Shaping a minibinder against a MafI family immunity protein

The target is a MafI family immunity protein from Candidatus Saccharibacteria: MSLTKAIQDYIDKSPYLTNIDVELATMFNDVGEWAVALEHICTILAANGCVLSSQEMAELESLIDKTKKIEYEDFDDAFLNAVKEVSNIHSSRTSV

The starting design is a minibinder of 87 residues: VIERLASEGYIIELVRNPDGTYSLIPYESDDPRGRRPEDARPAAEVPIPEELAEAIAEALERAKRSPRSARSLTRALAKVVEALARR

The two are predicted to dock like this:
């Protein structure tokens, strides 16, 4: 499965993104800017305080890892901070 | 011009048109002071819906706080405009 298709599937099935968020992430993904699309997604998830399921978090992390192997720009400061914030929210809200 | 972001040879401008619609306009620029290139014309520009323009404006504003994000976002938006303009 191509990375573009995998990211698009994640965007389409997310219950957290508005129609506009989906549209912008899709536009970035369609032009091959996978890291920018993922950064946009993570920024929205973190800003809205979204609590991802363990599967949703694992899928997001997998997409980030795959993008890191292809694009060197996946180390942008804003990207790393958004990922860290989403992970912190998930950990704090999904454990007993 | 509603929003403007300049990074490493690109300027992205979000502009409100007279008819109330919005346009996203990439320019190529080597001016680090962020001045508008008055003689330059974009290779492409696209109208965008108001809701999308608002989302792009927020992204541009956030990217001003991170030089790496500014570079990535300006490049990505330039590609998006080119892709939308081509058939």
């Amino acid at each position: 499965m191509s990375l573009t298709k995998a990211i698009q599937d994640y965007i389409d099935k997310s219950p957290y993104l508005t129609n506009i968020d989906v549209e912008l992430a899709t536009m970035f993904n369609d032009v091959g800017e996978w890291a920018v699309a993922l950064e946009h997604i993570c920024t929205i998830l973190a800003a809205n305080g979204c609590v991802l399921s363990s599967q949703e978090m694992a899928e997001l992390e997998s997409l980030i890892d795959k993008t890191k192997k292809i694009e060197y720009e996946d180390f942008d400061d804003a990207f790393l901070n958004a990922v860290k914030e989403v992970s912190n929210i998930h950990s704090s809200r999904t454990s007993v | 011009v509603i929003e403007r972001l300049a990074s490493e040879g690109y300027i992205i401008e979000l502009v409100r048109n007279p008819d109330g619609t919005y346009s996203l306009i990439p320019y190529e620029s080597d001016d680090p002071r962020g001045r508008r290139p008055e003689d330059a014309r974009p290779a492409a520009e696209v109208p965008i819906p108001e809701e999308l323009a608002e989302a792009i404006a927020e992204a541009l504003e956030r990217a001003k706080r991170s030089p790496r994000s500014a570079r990535s976002l300006t490049r990505a938006l330039a590609k998006v405009v080119e892709a939308l303009a081509r058939r």

The site has a nonpolar patch, formed by the target's helical residues Ile20, Leu24, Met27, Phe28, Val31 and Val36. It also has an acidic side, made up of Glu33, Glu39 and the loop from Glu73 to Asp76. The binder meets it with two helices, the first carrying Leu52 and Ile56, the second running through Arg68 and Val80. All structures and binding outcomes here are computed, not measured. Each variant is built on, and compared with, the best design so far, called the working design.

Mutating Thr74 to Ala raises a flag for a possible loss of predicted affinity. Neither residue, in the binder's second helix, keeps in contact with the target, yet the binder docks differently. The contacts do not explain why, and Thr74 stays.

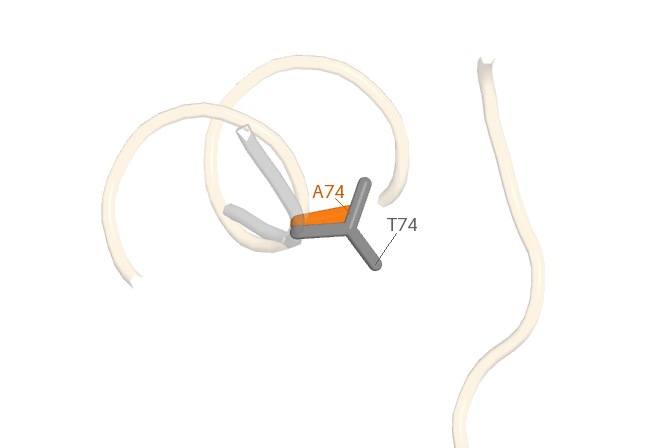
Thr74 to Ala, superposed, with no target residue in range; close-ups show old side chains in gray, new ones in orange and target residues in blue. Dashes in these pictures mark polar contacts in a single prediction; only those that persist from model to model count as bonds in the text.

Glu82 to Ile appears, in the model, to impair binding. This second-helix position also has no lasting target contact before or after, and again the pose changes. Any effect of trading its charge for a nonpolar group is presumably indirect.

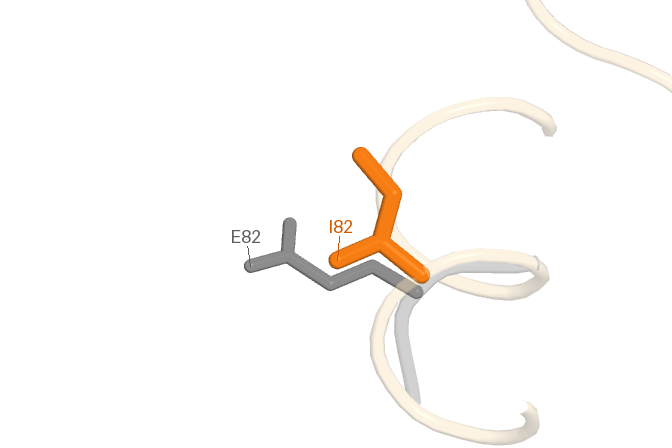
Glu82 to Ile, superposed, with no target residue near enough to draw.

Ile56 to Asn is expected to weaken binding greatly. The isoleucine rests against the target's Leu24, whereas the asparagine lies against Phe28. A polar amide gives up its hydrogen bonds to water when buried, and these nonpolar neighbors offer no replacement, which probably accounts for the penalty.

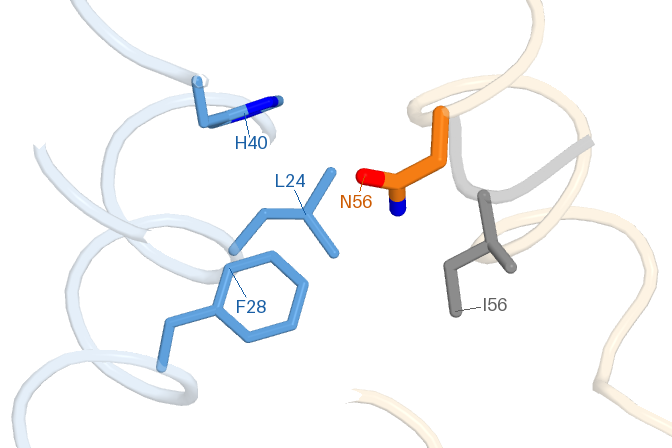
Ile56 to Asn, with the target's Leu24, Phe28 and His40.

Arg75 to Met registers as probably neutral for predicted affinity. The arginine, in the second helix, forms a salt bridge with the target's Glu33, while methionine finds no stable partner. The bridge seems dispensable, perhaps because the binder's Lys79 also pairs with Glu33. With nothing gained, Arg75 is kept.

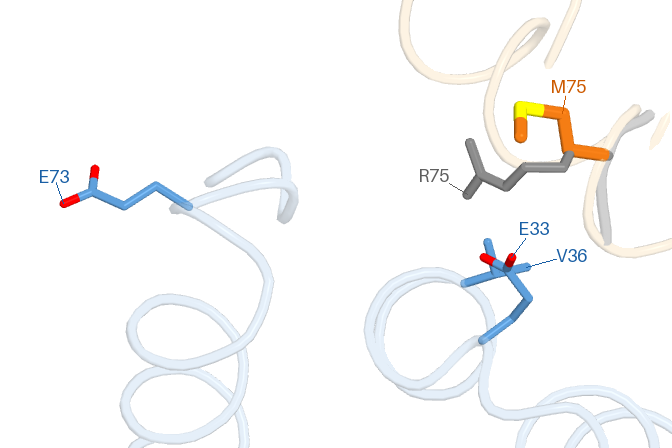
Arg75 to Met, with the target's Glu33, Val36 and Glu73.

Together, Glu51 to Ile, Leu52 to Val, Arg62 to Trp and Ser69 to Gln appear to impair modelled binding severely. Originally, Glu51 touches the target's Ile20, Leu52 covers Leu24 and Met27, Arg62 lies on Thr43, and Ser69 hydrogen-bonds to Glu39. The variant cannot be placed reliably on the target, so its contacts are unknown and no single mutation can be blamed.

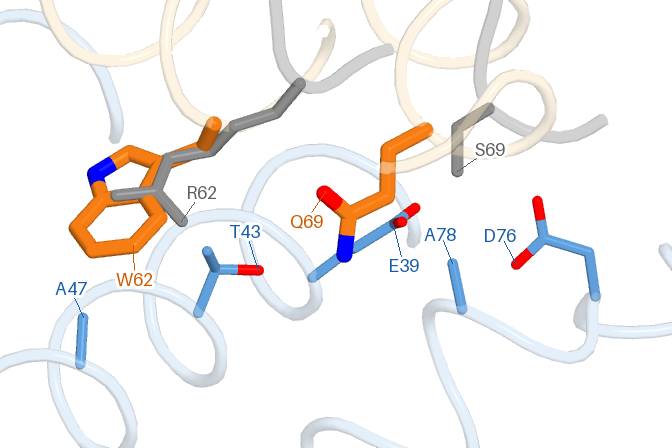
Ser69 to Gln and Arg62 to Trp, with target residues including Glu39, Thr43 and Asp76.

Arg75 to His is expected to leave binding about as it is. Histidine, shorter and mostly uncharged, loses the salt bridge to the target's Glu33 just as methionine does. Two different replacements now suggest that this pairing adds little, and the working design is unchanged.

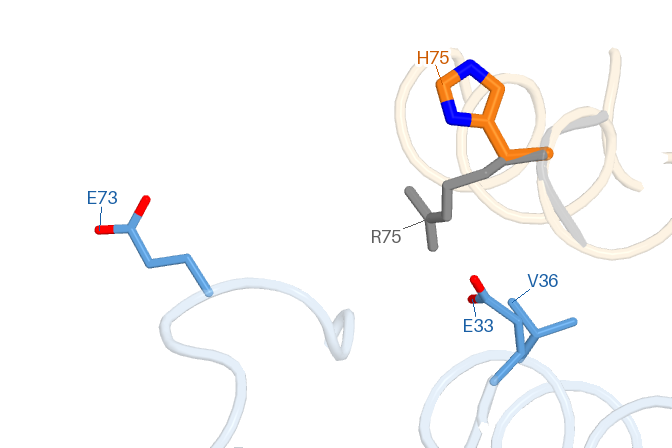
Arg75 to His, with the target's Glu33, Val36 and Glu73.

Val80 to Thr is flagged for a possible drop in computed affinity. Both side chains sit against the target's Met27, Phe28 and Val31, although the pose differs. Threonine has nearly the shape of valine, with a hydroxyl in place of a methyl group, so the likely cost is polarity in a nonpolar patch.

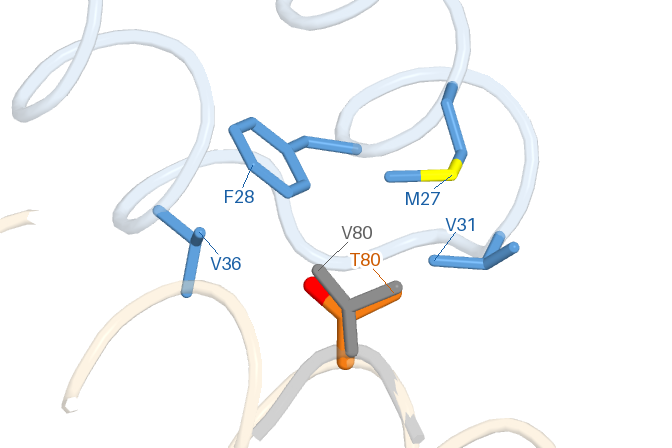
Val80 to Thr, superposed, with the target's Met27, Phe28, Val31 and Val36.

The combination of Leu52 to Tyr, Ile56 to Pro, Arg68 to Tyr and Ser69 to Pro appears far worse for predicted binding. It replaces residues that meet the target's Leu24, Met27, Asp76 and Glu39, and no dependable pose emerges. Proline lacks the backbone NH that a helix uses for hydrogen bonding, so distorted helices are one plausible cause, though the mutations cannot be separated.

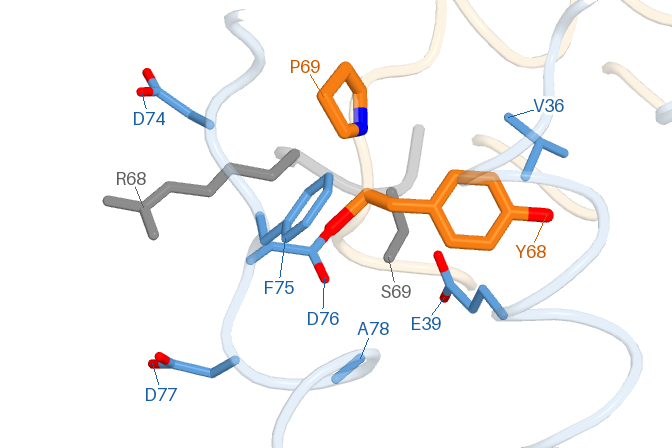
Arg68 to Tyr and Ser69 to Pro, with target residues including Glu39, Asp74, Phe75 and Asp76.

Val1 to Ser is expected to improve binding. Neither residue engages the target from this loop position at the start of the chain. Elsewhere, the binder's Arg68 gains a hydrogen bond to the backbone of the target's Asp74. That may help, but how the mutation would cause it is unclear. Ser1 enters the working design.

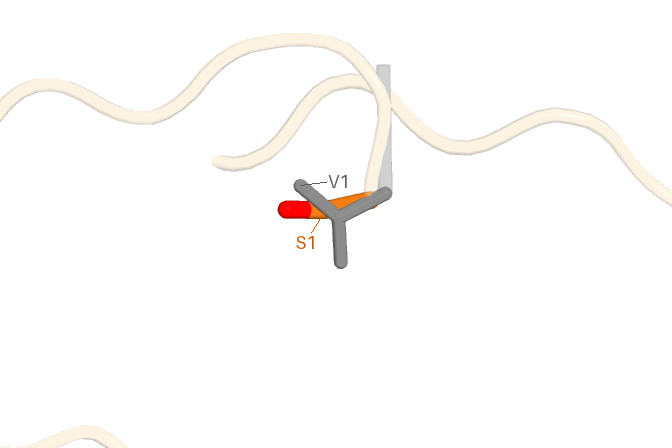
Val1 to Ser, with no target residue near enough to draw.

Leu52 to Val comes up as likely to make little difference to predicted affinity. Leucine reaches the target's Leu24 and Met27, while the shorter valine only grazes Ile20 and Glu23. The binder's Arg68 also loses its hold on Asp74. The model tolerates these losses, so a visible contact need not be an essential one. Leu52 stays.

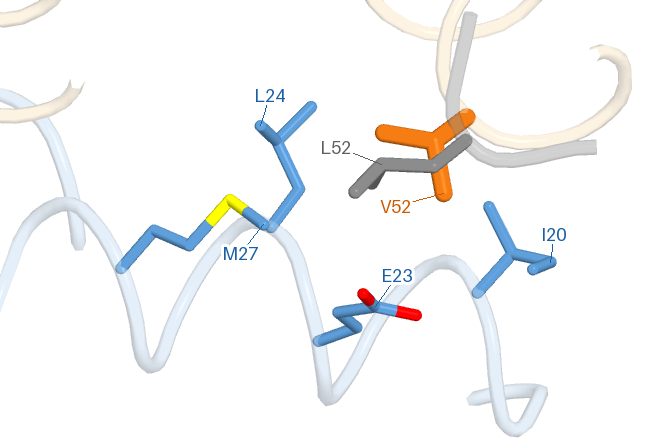
Leu52 to Val, with the target's Ile20, Glu23, Leu24 and Met27.

Glu51 to Lys, Arg62 to Lys, Arg68 to Tyr and Ala76 to Val, made together, appear to impair computed binding sharply. Besides altering contacts with the target's Ile20 and Thr43, they remove the arginine that hydrogen-bonds to the backbone of Glu73, Asp74 and Phe75. They also enlarge an alanine nestled against Phe28, Glu33 and Val36. Lost bonds or crowding could be responsible, but the pose is too uncertain to tell.

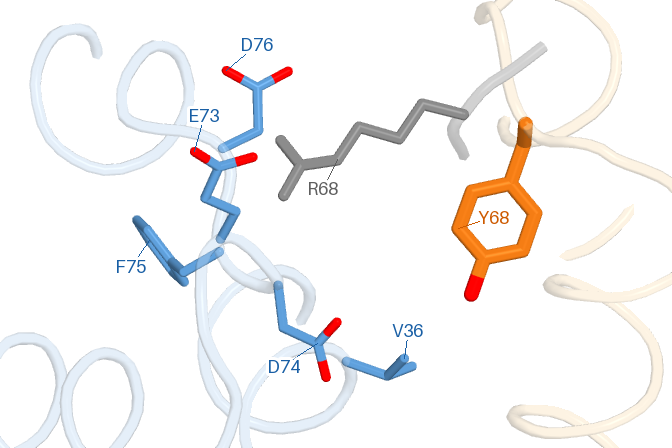
Arg68 to Tyr, laid onto the working design's pose, with the target's Val36 and Glu73 to Asp76.

Leu84 to His is expected to leave binding essentially unchanged. Near the end of the second helix, leucine only brushes the target's Met27. Histidine makes no lasting contact, while the binder's Leu52 picks up Glu23. There seems to be little to lose here, and Leu84 is retained.

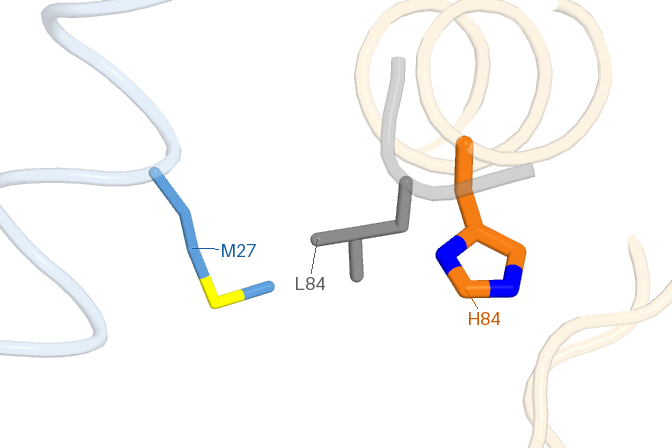
Leu84 to His, with the target's Met27.

The set Ala55 to Val, Arg68 to Trp, Arg75 to His and Lys79 to Val draws a flag for a possibly large loss of predicted affinity. Ala55 lies just within reach of the target's Ile20 and Leu24. The other mutations remove Arg68's hydrogen bonds to the acidic loop and the salt bridges to Glu33. No reliable pose is found. His75 is tolerated alone, but may matter more once Lys79 is gone.

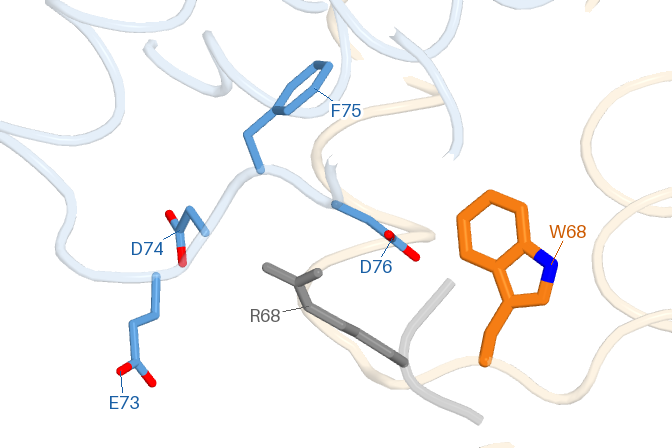
Arg68 to Trp, laid onto the working design's pose, with the target's Glu73 to Asp76.

Pro26 to His appears to improve binding in the model. The position lies in the binder's third strand, and neither residue holds a contact with the target. Proline often fits poorly in a strand, so the fold may benefit, but the interface offers no explanation. His26 joins Ser1 in the working design.

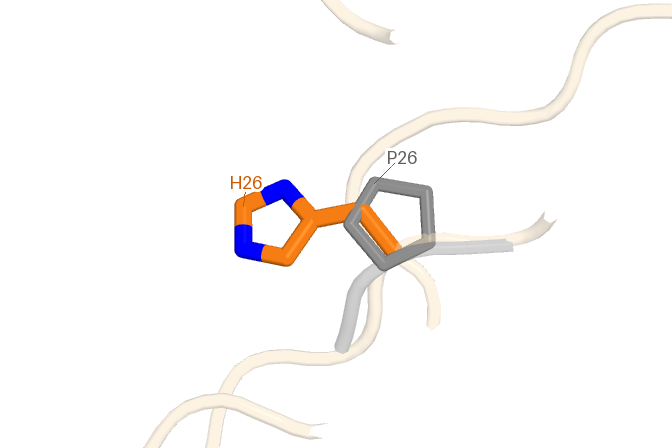
Pro26 to His, with no target residue near enough to draw.

Ser72 to Val is expected to weaken binding greatly. Serine, in the second helix, lightly touches the target's Val36 and Glu39, whereas valine presses on Glu39 and Thr43. The binder shifts: its first helix gives up contacts with Leu24 and makes others with Ile20, Glu23 and Met27. A branched, nonpolar side chain probably sits badly beside the carboxylate of Glu39.

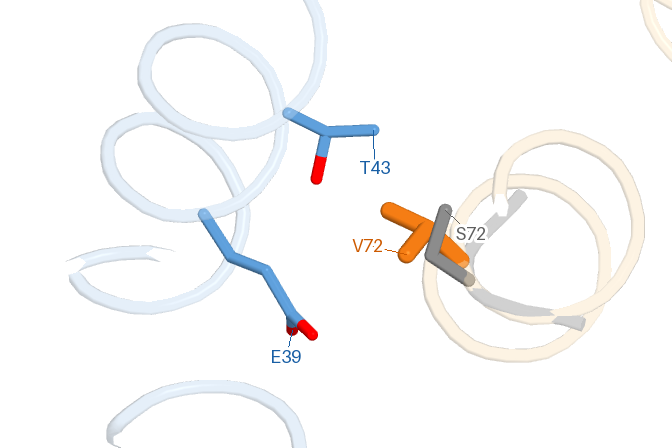
Ser72 to Val, superposed, with the target's Glu39 and Thr43.

Glu8 to Gly, Ala40 to Gly, Ser72 to Lys and Val80 to Ile are jointly flagged for a possible gain in predicted affinity. The glycines lie in loops and do not engage the target. Lys72, flexible and positively charged, forms a salt bridge with the target's Glu39 and a hydrogen bond to the backbone of Asp74. Ile80 keeps valine's partners, Met27, Phe28 and Val31, with a little more nonpolar bulk. The binder's Leu52 now also meets Ile20, and Leu84 settles on Met27. Lys72 and Ile80 both suit their surroundings, but neither is tested alone. All four mutations are carried forward.

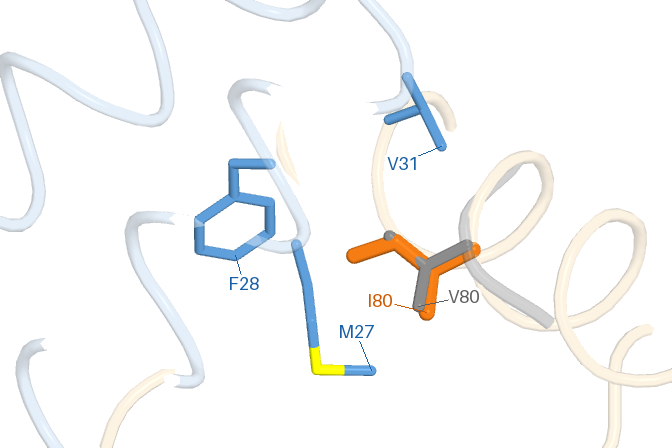
Val80 to Ile, with the target's Met27, Phe28 and Val31.

Arg62 to Tyr, Arg68 to Gln, Lys72 to Asn and Leu84 to Phe together appear to impair predicted binding greatly. Tyr62 still meets the target's Thr43, and Phe84 still meets Met27. Gln68 and Asn72 hydrogen-bond to the acidic loop's backbone, but the salt bridges to Asp76 and Glu39 disappear. New hydrogen bonds to those residues from the binder's Ser66 and Ser69 do not seem to compensate. Lost positive charge is a reasonable, though unisolated, explanation, and the variant is set aside.

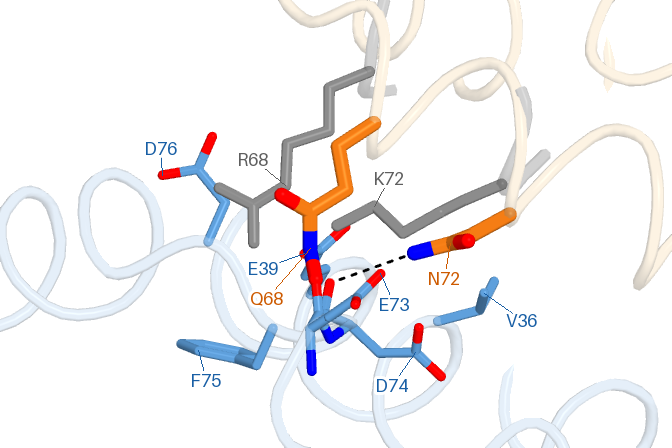
Arg68 to Gln and Lys72 to Asn, with the target's Val36, Glu39 and Glu73 to Asp76.

The best design overall carries Ser1, Gly8, His26, Gly40, Lys72 and Ile80: SIERLASGGYIIELVRNPDGTYSLIHYESDDPRGRRPEDGRPAAEVPIPEELAEAIAEALERAKRSPRSARKLTRALAKIVEALARR

It is predicted to bind far better than the starting design, and its interface is modelled with confidence.

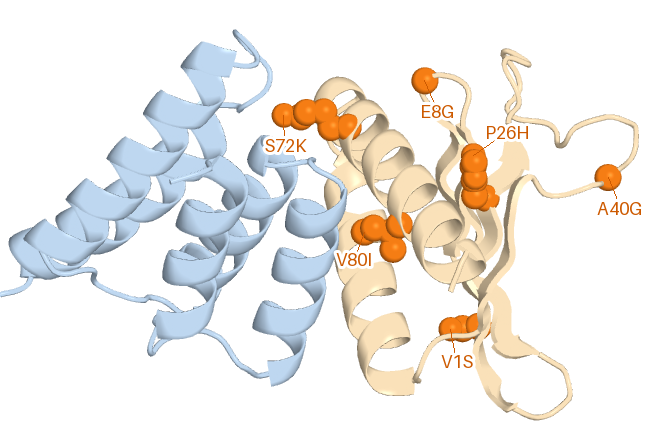
The final complex, with the target in pale blue, the binder in pale orange and side chains that differ from the start as orange spheres.

The predictions favor nonpolar side chains over the target's Leu24, Met27, Phe28 and Val31. Binder positions 56 and 80 give the clearest evidence, and both hold isoleucine in the best design. Leu52, Leu73, Ala76, Leu77 and Leu84 complete the packing, with some latitude at 52 and 84.

On the acidic side, the predictions favor long, positively charged side chains: Arg68 for the target's Asp76 and the loop backbone before it, and Lys72 for Glu39. This support comes from combined mutations and is less direct. Lys79 and Arg75 pair with Glu33, though Arg75 appears replaceable. The changes to avoid are polar residues at 56 or 80, valine at 72 and, more tentatively, prolines in the contacting helices or the loss of Arg68. Positions without target contacts also deserve care, since they move predicted binding in both directions.